The target is a bacterial DUF2949 domain-containing protein.

Target sequence: MNNYVSREMIIYLFNVLGLDESTIELGIKLSLKNNTPLPILLWSYGMLTIEELDKLYSFLFQKMD

Starting antibody Fv, with heavy (HC) and light (LC) chains each numbered sequentially: VH: QVQLVQSGAEVKKPGSSVKVSCKASGYTSTDYLINWVRQAPGQGLEWMGEINLENGNTYYNEKFKAKATITADKSTSTAYMELSSLRSEDTAVYYCARQKLNYISGLDYWGQGTTVTVSS VL: DIQMTQSPSSLSASVGDRVTITCRASQDISKALNWYQQKPGKAPKLLIYYASRLASGVPSRFSGSGSGTDFTFTISSLQPEDIATYFCQQDFSDHLTFGGGTKVEIK

This is the structural model for those sequences.
């Protein structure tokens, strides 16, 4: 796993925010190609709202310990 | 037809090294990772690390970071794992398995396994 | 690391019986739980992913359920070819871990 994509991030996108598998797969490929964090990339393409982005990062920050 | 074909069984002495190969075919490698998993005799499964065949990026189980070196040859769609400074406790079957780059779909295809036996 | 505790360690049942195996995670892993079948001398085979999704080509007698920490794997009607060891595995963390396995035998 790299700094741009993590399993916890993907699970939150899929299970909590309801993004489908194909959107997540495309996002991961673009994130790795463009060296851009997946949440930022999805938000920039309109696939996440700013509110959803904030929720995701709040979740990830809380899980750091 | 998806296939992961691994190199043959190895018998090694303590202190030596071994390099196991895993050749992937029948699918688009850009969509998947290769994982390495070991199974010691009579034991469960233990994850060792992953590699992306397209860019060579790796991520290791910290337990194995000093023991294992995972590499790839993109041109042959082959992953490798080299085990160094072999000890008797490294005796195991070593599997490669692919995982879709969505991390949701599990380890959906596995190689046949490579038995490494370390004895004096 | 996330510990996966699987029970029972072994069981014996008759052809046609309903078989249930459980897996418990040491922390909440959402639905990031897979089930594998391993026959003697063979590599594991994926049966169930994301707690309840049937892998391609897997018979419908196999199913999974659960979320959070408690997960269940079920064979609705045990067949002779289902003799194997079954493993759960979590995909929630970057450090994948497996359950200890459940050996299923036919009486």

All structures and changes in binding described here are predictions, not measurements.

## Design 1: HC N52->T

The interface after HC N52->T is predicted to be more stable. Either side chain in this CDR-H2 position only grazes target L32, but HC L101 now packs against that leucine, and HC Y103 against target V5 and I28. The benefit may therefore be indirect. This design becomes the parent.

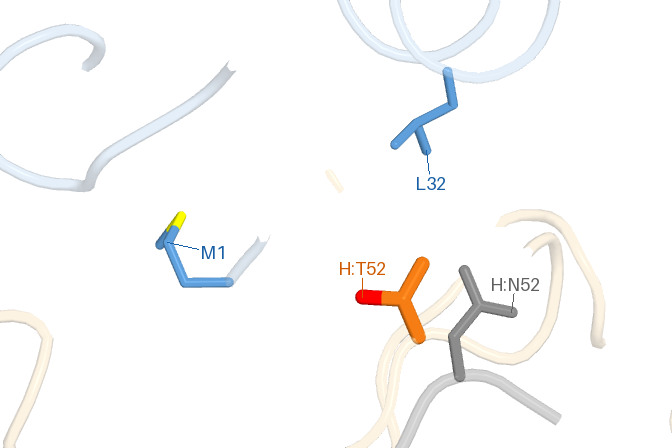
HC N52->T near target M1 and L32, with the old side chain gray, the new one orange and target residues blue. Dashes in these pictures mark polar contacts in a single prediction; some don't hold up in repeat predictions, and the text doesn't count them.

## Design 2: LC Y50->H + LC F92->Y

Binding under LC Y50->H + LC F92->Y is predicted to be preserved. The histidine, also a flat, polar ring, still packs on target F14 and hydrogen-bonds to N15. The new tyrosine keeps target I11 but loses E8. The separate effects are unknown, and the parent stays.

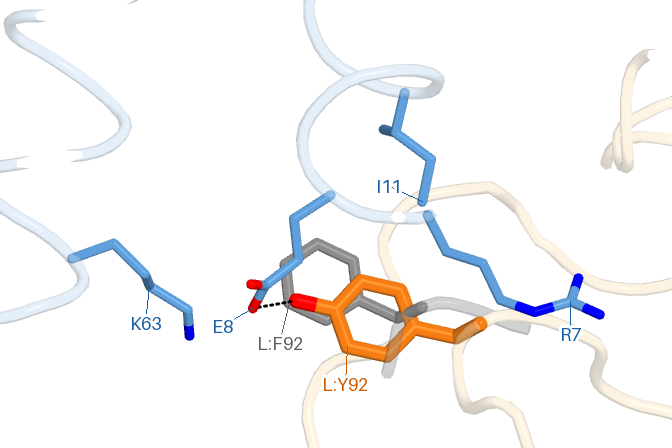
LC F92->Y with target R7, E8, I11 and K63.

## Design 3: HC T52->E

Owing to HC T52->E, the modelled complex weakens. Glutamate makes no steady contact, and HC L101 loses its packing on target I28 and L32. An unpaired charge probably sits poorly beside this hydrophobic patch. The mutation is dropped.

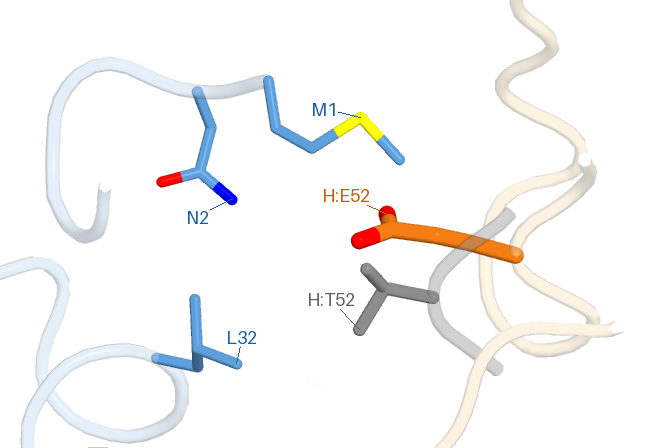
HC T52->E with target M1, N2 and L32.

## Design 4: HC I104->G

With HC I104->G, the antibody is expected to bind more loosely. The CDR-H3 isoleucine packs against target F14 and E21, whereas glycine holds nothing. The pose shifts, and HC D31 loses its salt bridge to target K29, suggesting that the isoleucine helps seat the whole binder. It stays.

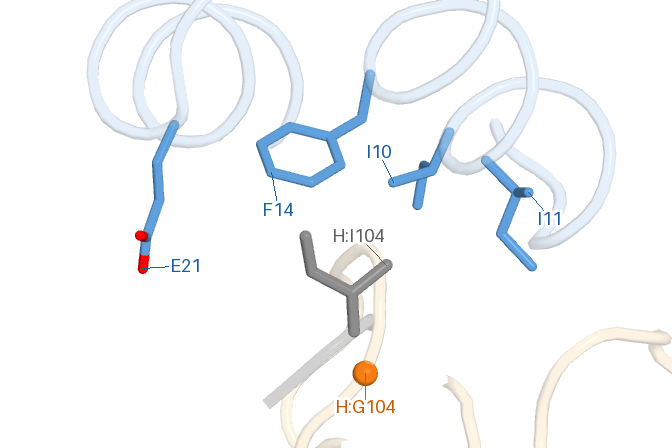
HC I104->G with target I10, I11, F14 and E21.

## Design 5: LC D94->L

The interface after LC D94->L is predicted to be far less stable. In the parent, this CDR-L3 aspartate packs on target M1 and S6, and holds R7 through a salt bridge and a hydrogen bond to its backbone. Leucine's side chain can form neither bond, which may explain why no reliable pose emerges. The aspartate is kept.

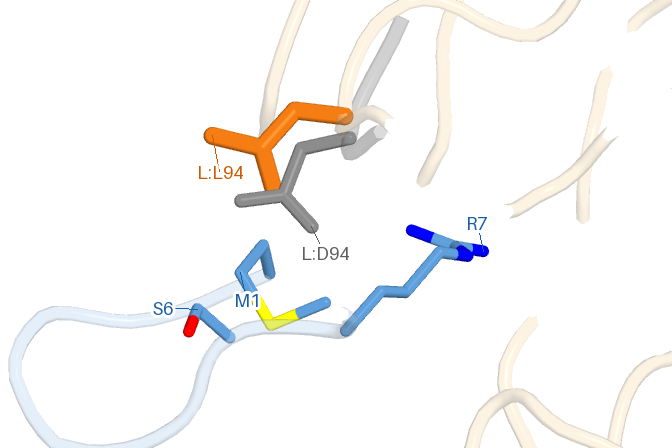
LC D94->L, laid onto the parent's pose, with target M1, S6 and R7.

## Design 6: HC E54->Y + LC S30->V

Binding under HC E54->Y + LC S30->V is predicted to improve. In CDR-H2, glutamate packs only on target L32, while the broad tyrosine ring also reaches K33. In CDR-L1, valine trades serine's hydrogen bond to target N15 for packing on I11 and N15. Both plausibly bury more nonpolar surface, though neither can be credited alone. The pair is carried forward.

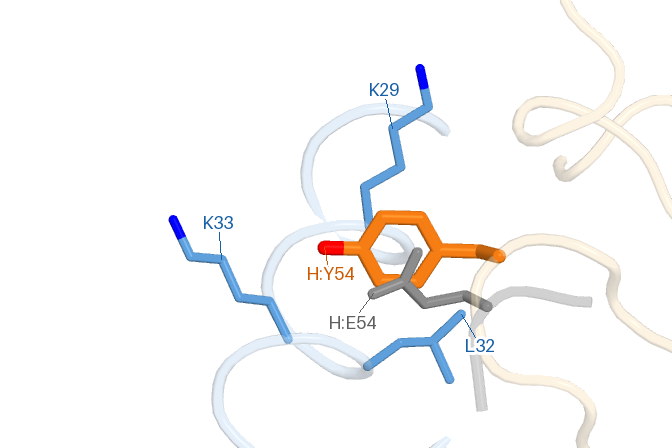
HC E54->Y with target K29, L32 and K33.

## Design 7: LC Y50->G

Owing to LC Y50->G, the computed complex weakens. The CDR-L2 tyrosine lies against target F14, and glycine gives up that contact. LC R53 also loses its salt bridge to target E21. Leaving the phenylalanine less covered is the likely cost, and the parent stands.

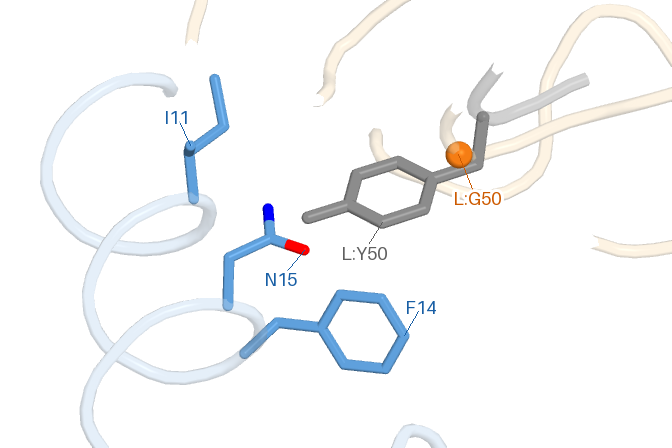
LC Y50->G with target I11, F14 and N15.

## Design 8: LC R53->V

With LC R53->V, the antibody is expected to bind much like the parent. Arginine packs on target F14 and pairs with E21; valine does neither. These contacts seem dispensable, perhaps because a salt bridge gains little over leaving both charges in water. The parent is unchanged.

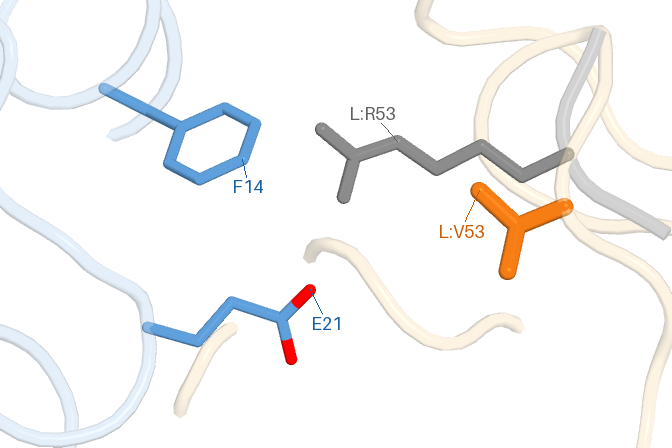
LC R53->V with target F14 and E21.

## Design 9: LC Y50->T + LC S93->V

The interface after LC Y50->T + LC S93->V is predicted to be less stable. Threonine still meets target F14, but with less surface than a ring. Position 93 only brushes target R7, and as valine also E8. Across the interface, HC Y54 loses target L32 and K33. Either mutation could be responsible, and neither is kept.

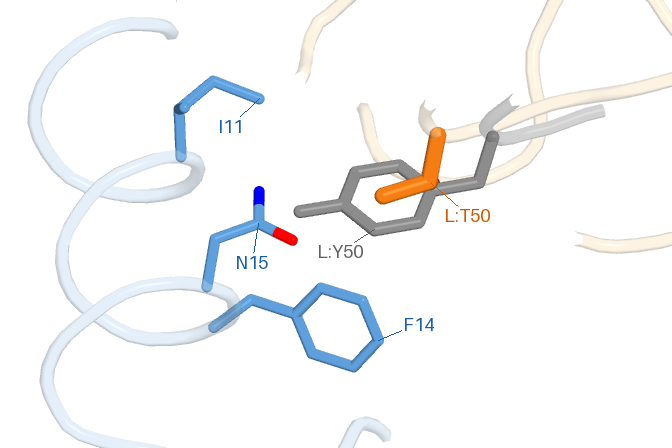
LC Y50->T with target I11, F14 and N15.

## Design 10: HC L101->V + LC A32->T

Binding under HC L101->V + LC A32->T is predicted to be severely impaired. The new residues keep the old partners, target I28 and I11 respectively, although HC Y103 loses target V5 and I28. Both are beta-branched and might fit awkwardly, but the contacts do not explain so large a drop. Both are discarded.

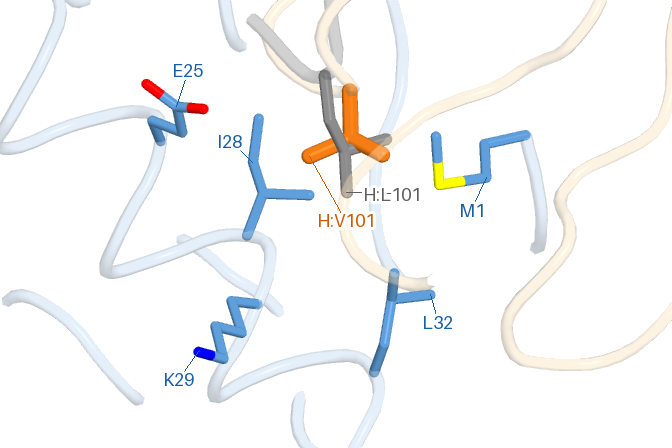
HC L101->V with target M1, E25, I28, K29 and L32.

## Design 11: HC T52->P

With HC T52->P, the modelled complex stays about as stable as before. Proline gives up only a glancing contact with target L32. Taken with the asparagine and glutamate results, this suggests that a compact, uncharged residue matters more here than a particular bond. Threonine remains.

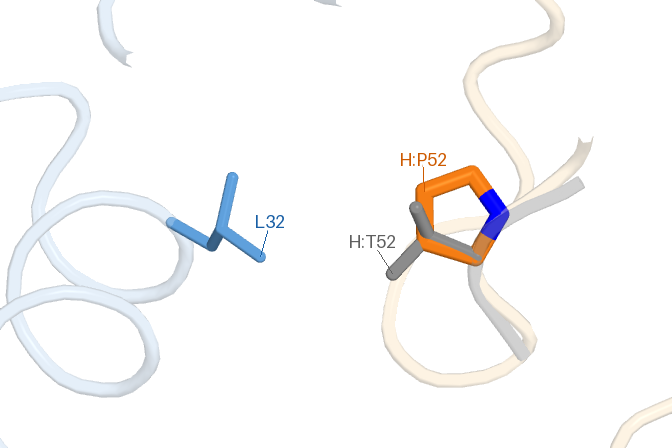
HC T52->P beside target L32.

## Design 12: LC D94->Y

With LC D94->Y, the antibody is expected to bind more loosely. Tyrosine still packs on target R7 and hydrogen-bonds to the backbone of V5, but the salt bridge is gone. Its hydroxyl may offer partial compensation that leucine cannot. Both results point to a need for negative charge, and aspartate stays.

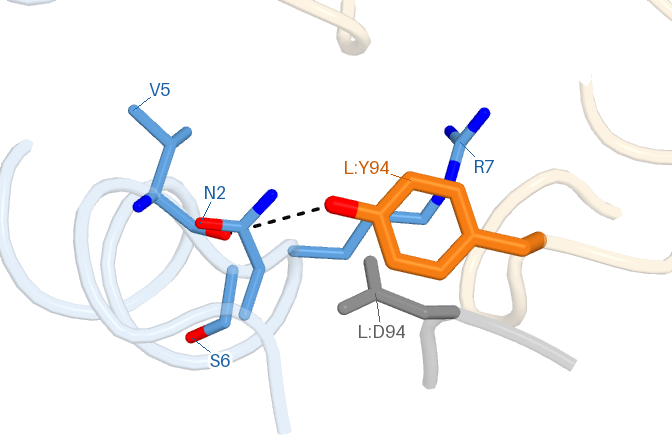
LC D94->Y with target N2, V5, S6 and R7.

## Design 13: HC N102->S

The interface after HC N102->S is predicted to be more stable. Asparagine engages only target E25. Serine hydrogen-bonds to both E21 and E25, and its backbone adds another bond to E25. Next door, HC L101 gains target M1 and L32. The smaller side chain probably lets CDR-H3 settle closer to the acidic pair. This is the new parent.

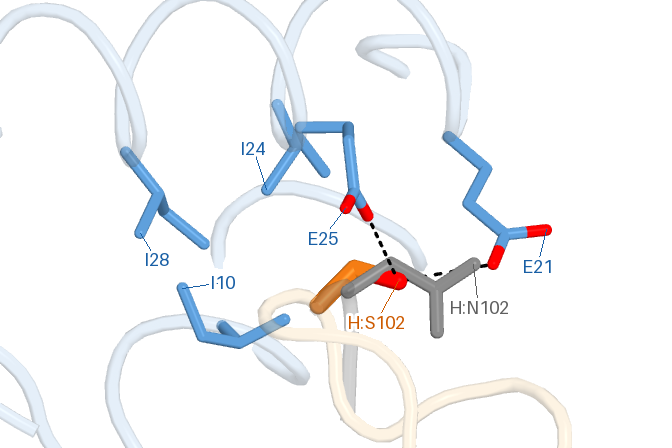
HC N102->S with target I10, E21, I24, E25 and I28.

## Design 14: LC F92->Y

Binding under LC F92->Y is predicted to improve. Both rings pack on target E8 and I11, so the contacts do not explain the gain. Design 2 shows no net benefit from this mutation, but there it has a companion and a different parent. The tyrosine is carried forward.

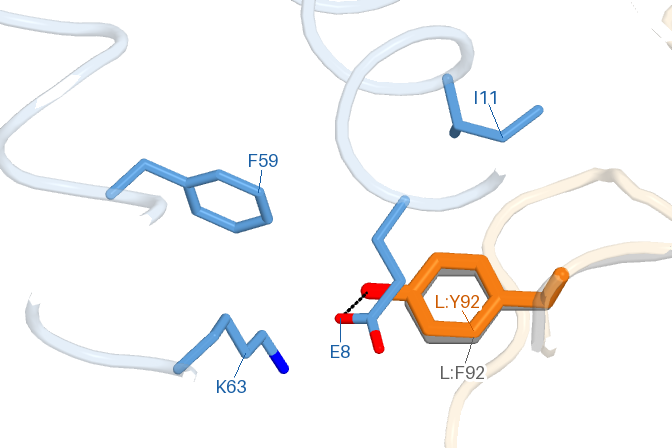
LC F92->Y with target E8, I11, F59 and K63.

## Design 15: HC L101->G

Owing to HC L101->G, the modelled complex weakens sharply. In the parent, leucine nestles among target M1, I28, K29 and L32, while its backbone hydrogen-bonds to E25. With glycine, no dependable pose is found. Removing a hydrophobic anchor and loosening the loop could both contribute. Leucine is retained.

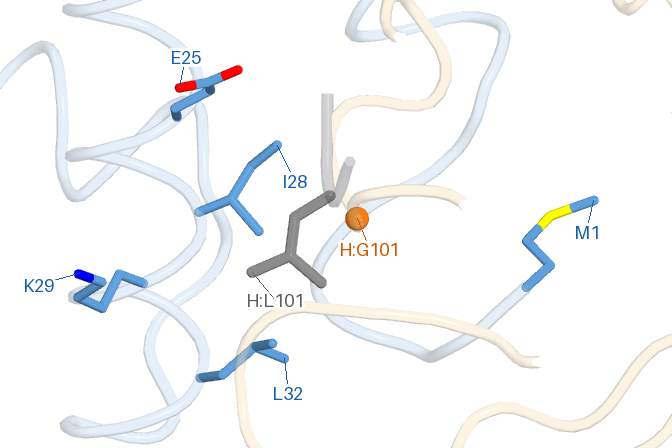
HC L101->G with target M1, E25, I28, K29 and L32.

## Design 16: HC N55->V

With HC N55->V, the antibody is expected to bind more loosely. Asparagine only skims target M1, N2 and L32. Valine packs on L32, but HC Y54 loses that same partner and HC N57 loses its hydrogen bond to the target M1 backbone. The new contact seems to come at its CDR-H2 neighbors' expense, and the mutation is dropped.

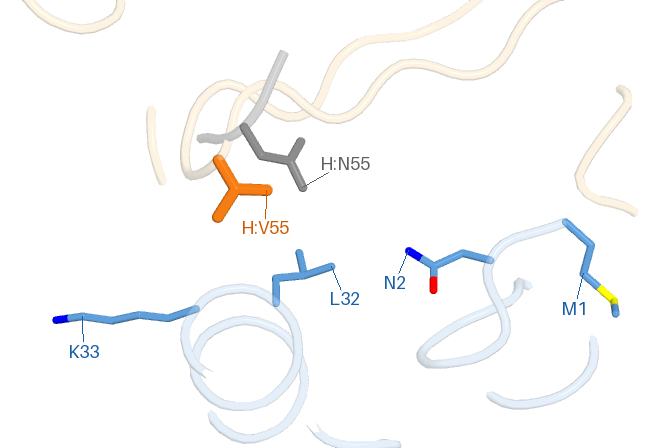
HC N55->V with target M1, N2, L32 and K33.

## Design 17: HC K100->Q

The interface after HC K100->Q is predicted to be less stable. Neither residue makes more than marginal contact with target E21 and E25, and the bond from HC N57 to target M1 is lost. Lysine may attract the two glutamates from a distance, which neutral glutamine cannot. The parent stays.

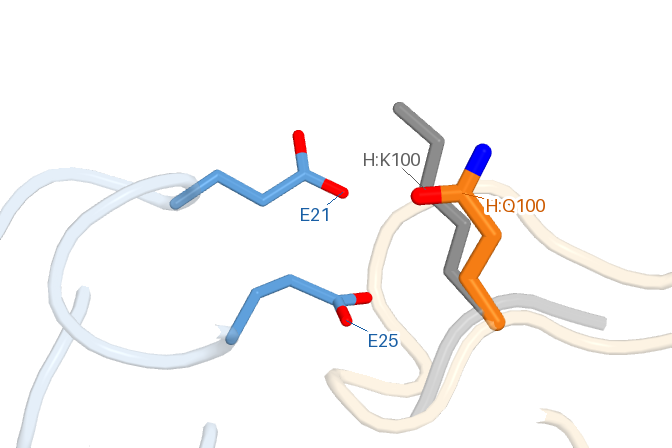
HC K100->Q with target E21 and E25.

## Design 18: HC I104->R

Binding under HC I104->R is predicted to be severely impaired. Isoleucine packs on target I10, F14 and E21. Arginine keeps only F14 and forms no salt bridge with E21, while HC L101 loses its backbone bond to target E25. A long, charged side chain appears to suit this largely nonpolar site even less than glycine does. The mutation is not kept.

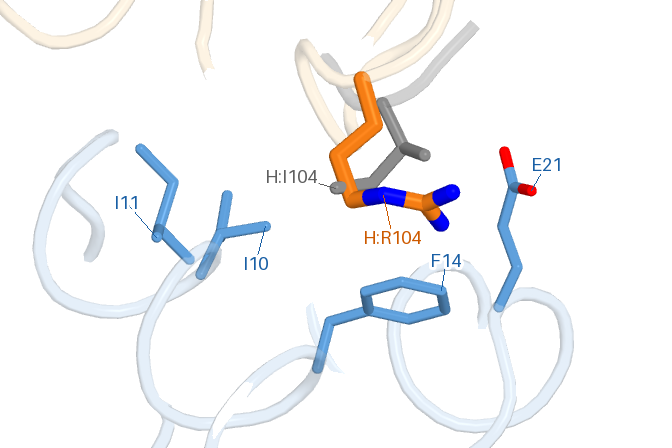
HC I104->R with target I10, I11, F14 and E21.

## The resulting design

The best design overall is design 14, carrying HC N52->T + HC E54->Y + HC N102->S + LC S30->V + LC F92->Y. It is predicted to bind far better than the starting antibody, with a confidently modelled interface.

Final sequence: VH: QVQLVQSGAEVKKPGSSVKVSCKASGYTSTDYLINWVRQAPGQGLEWMGEITLYNGNTYYNEKFKAKATITADKSTSTAYMELSSLRSEDTAVYYCARQKLSYISGLDYWGQGTTVTVSS VL: DIQMTQSPSSLSASVGDRVTITCRASQDIVKALNWYQQKPGKAPKLLIYYASRLASGVPSRFSGSGSGTDFTFTISSLQPEDIATYFCQQDYSDHLTFGGGTKVEIK

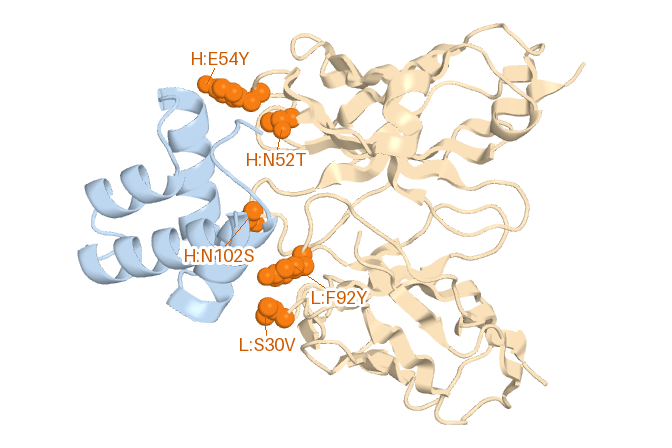
The final complex, with the target pale blue, the binder pale orange and side chains that differ from the start as orange spheres.

## What the target wants

The predictions favor two hydrophobic anchors in CDR-H3: HC L101 against target M1, I28, K29 and L32, and HC I104 against target I10 and F14. Between them, HC Y103 covers target M1, R7 and I10. They also favor a small hydrogen-bond donor at HC 102 for target E21 and E25, with a positive charge nearby at HC 100. Target R7 calls for an acid at LC 94, and is also paired with HC E50 and LC D91.

Around this core, the predictions favor a ring at LC 50 against target F14, tyrosine at LC 92 against target E8 and I11, and a compact, uncharged residue at HC 52. HC Y54 and LC V30 are favored as a pair, while LC 53 tolerates losing its salt bridge.

The changes to avoid, on these predictions, are stripping either anchor or LC Y50 to glycine, neutralizing LC D94 or HC K100, placing glutamate at HC 52 or arginine at HC 104, and crowding CDR-H2 with valine at HC 55.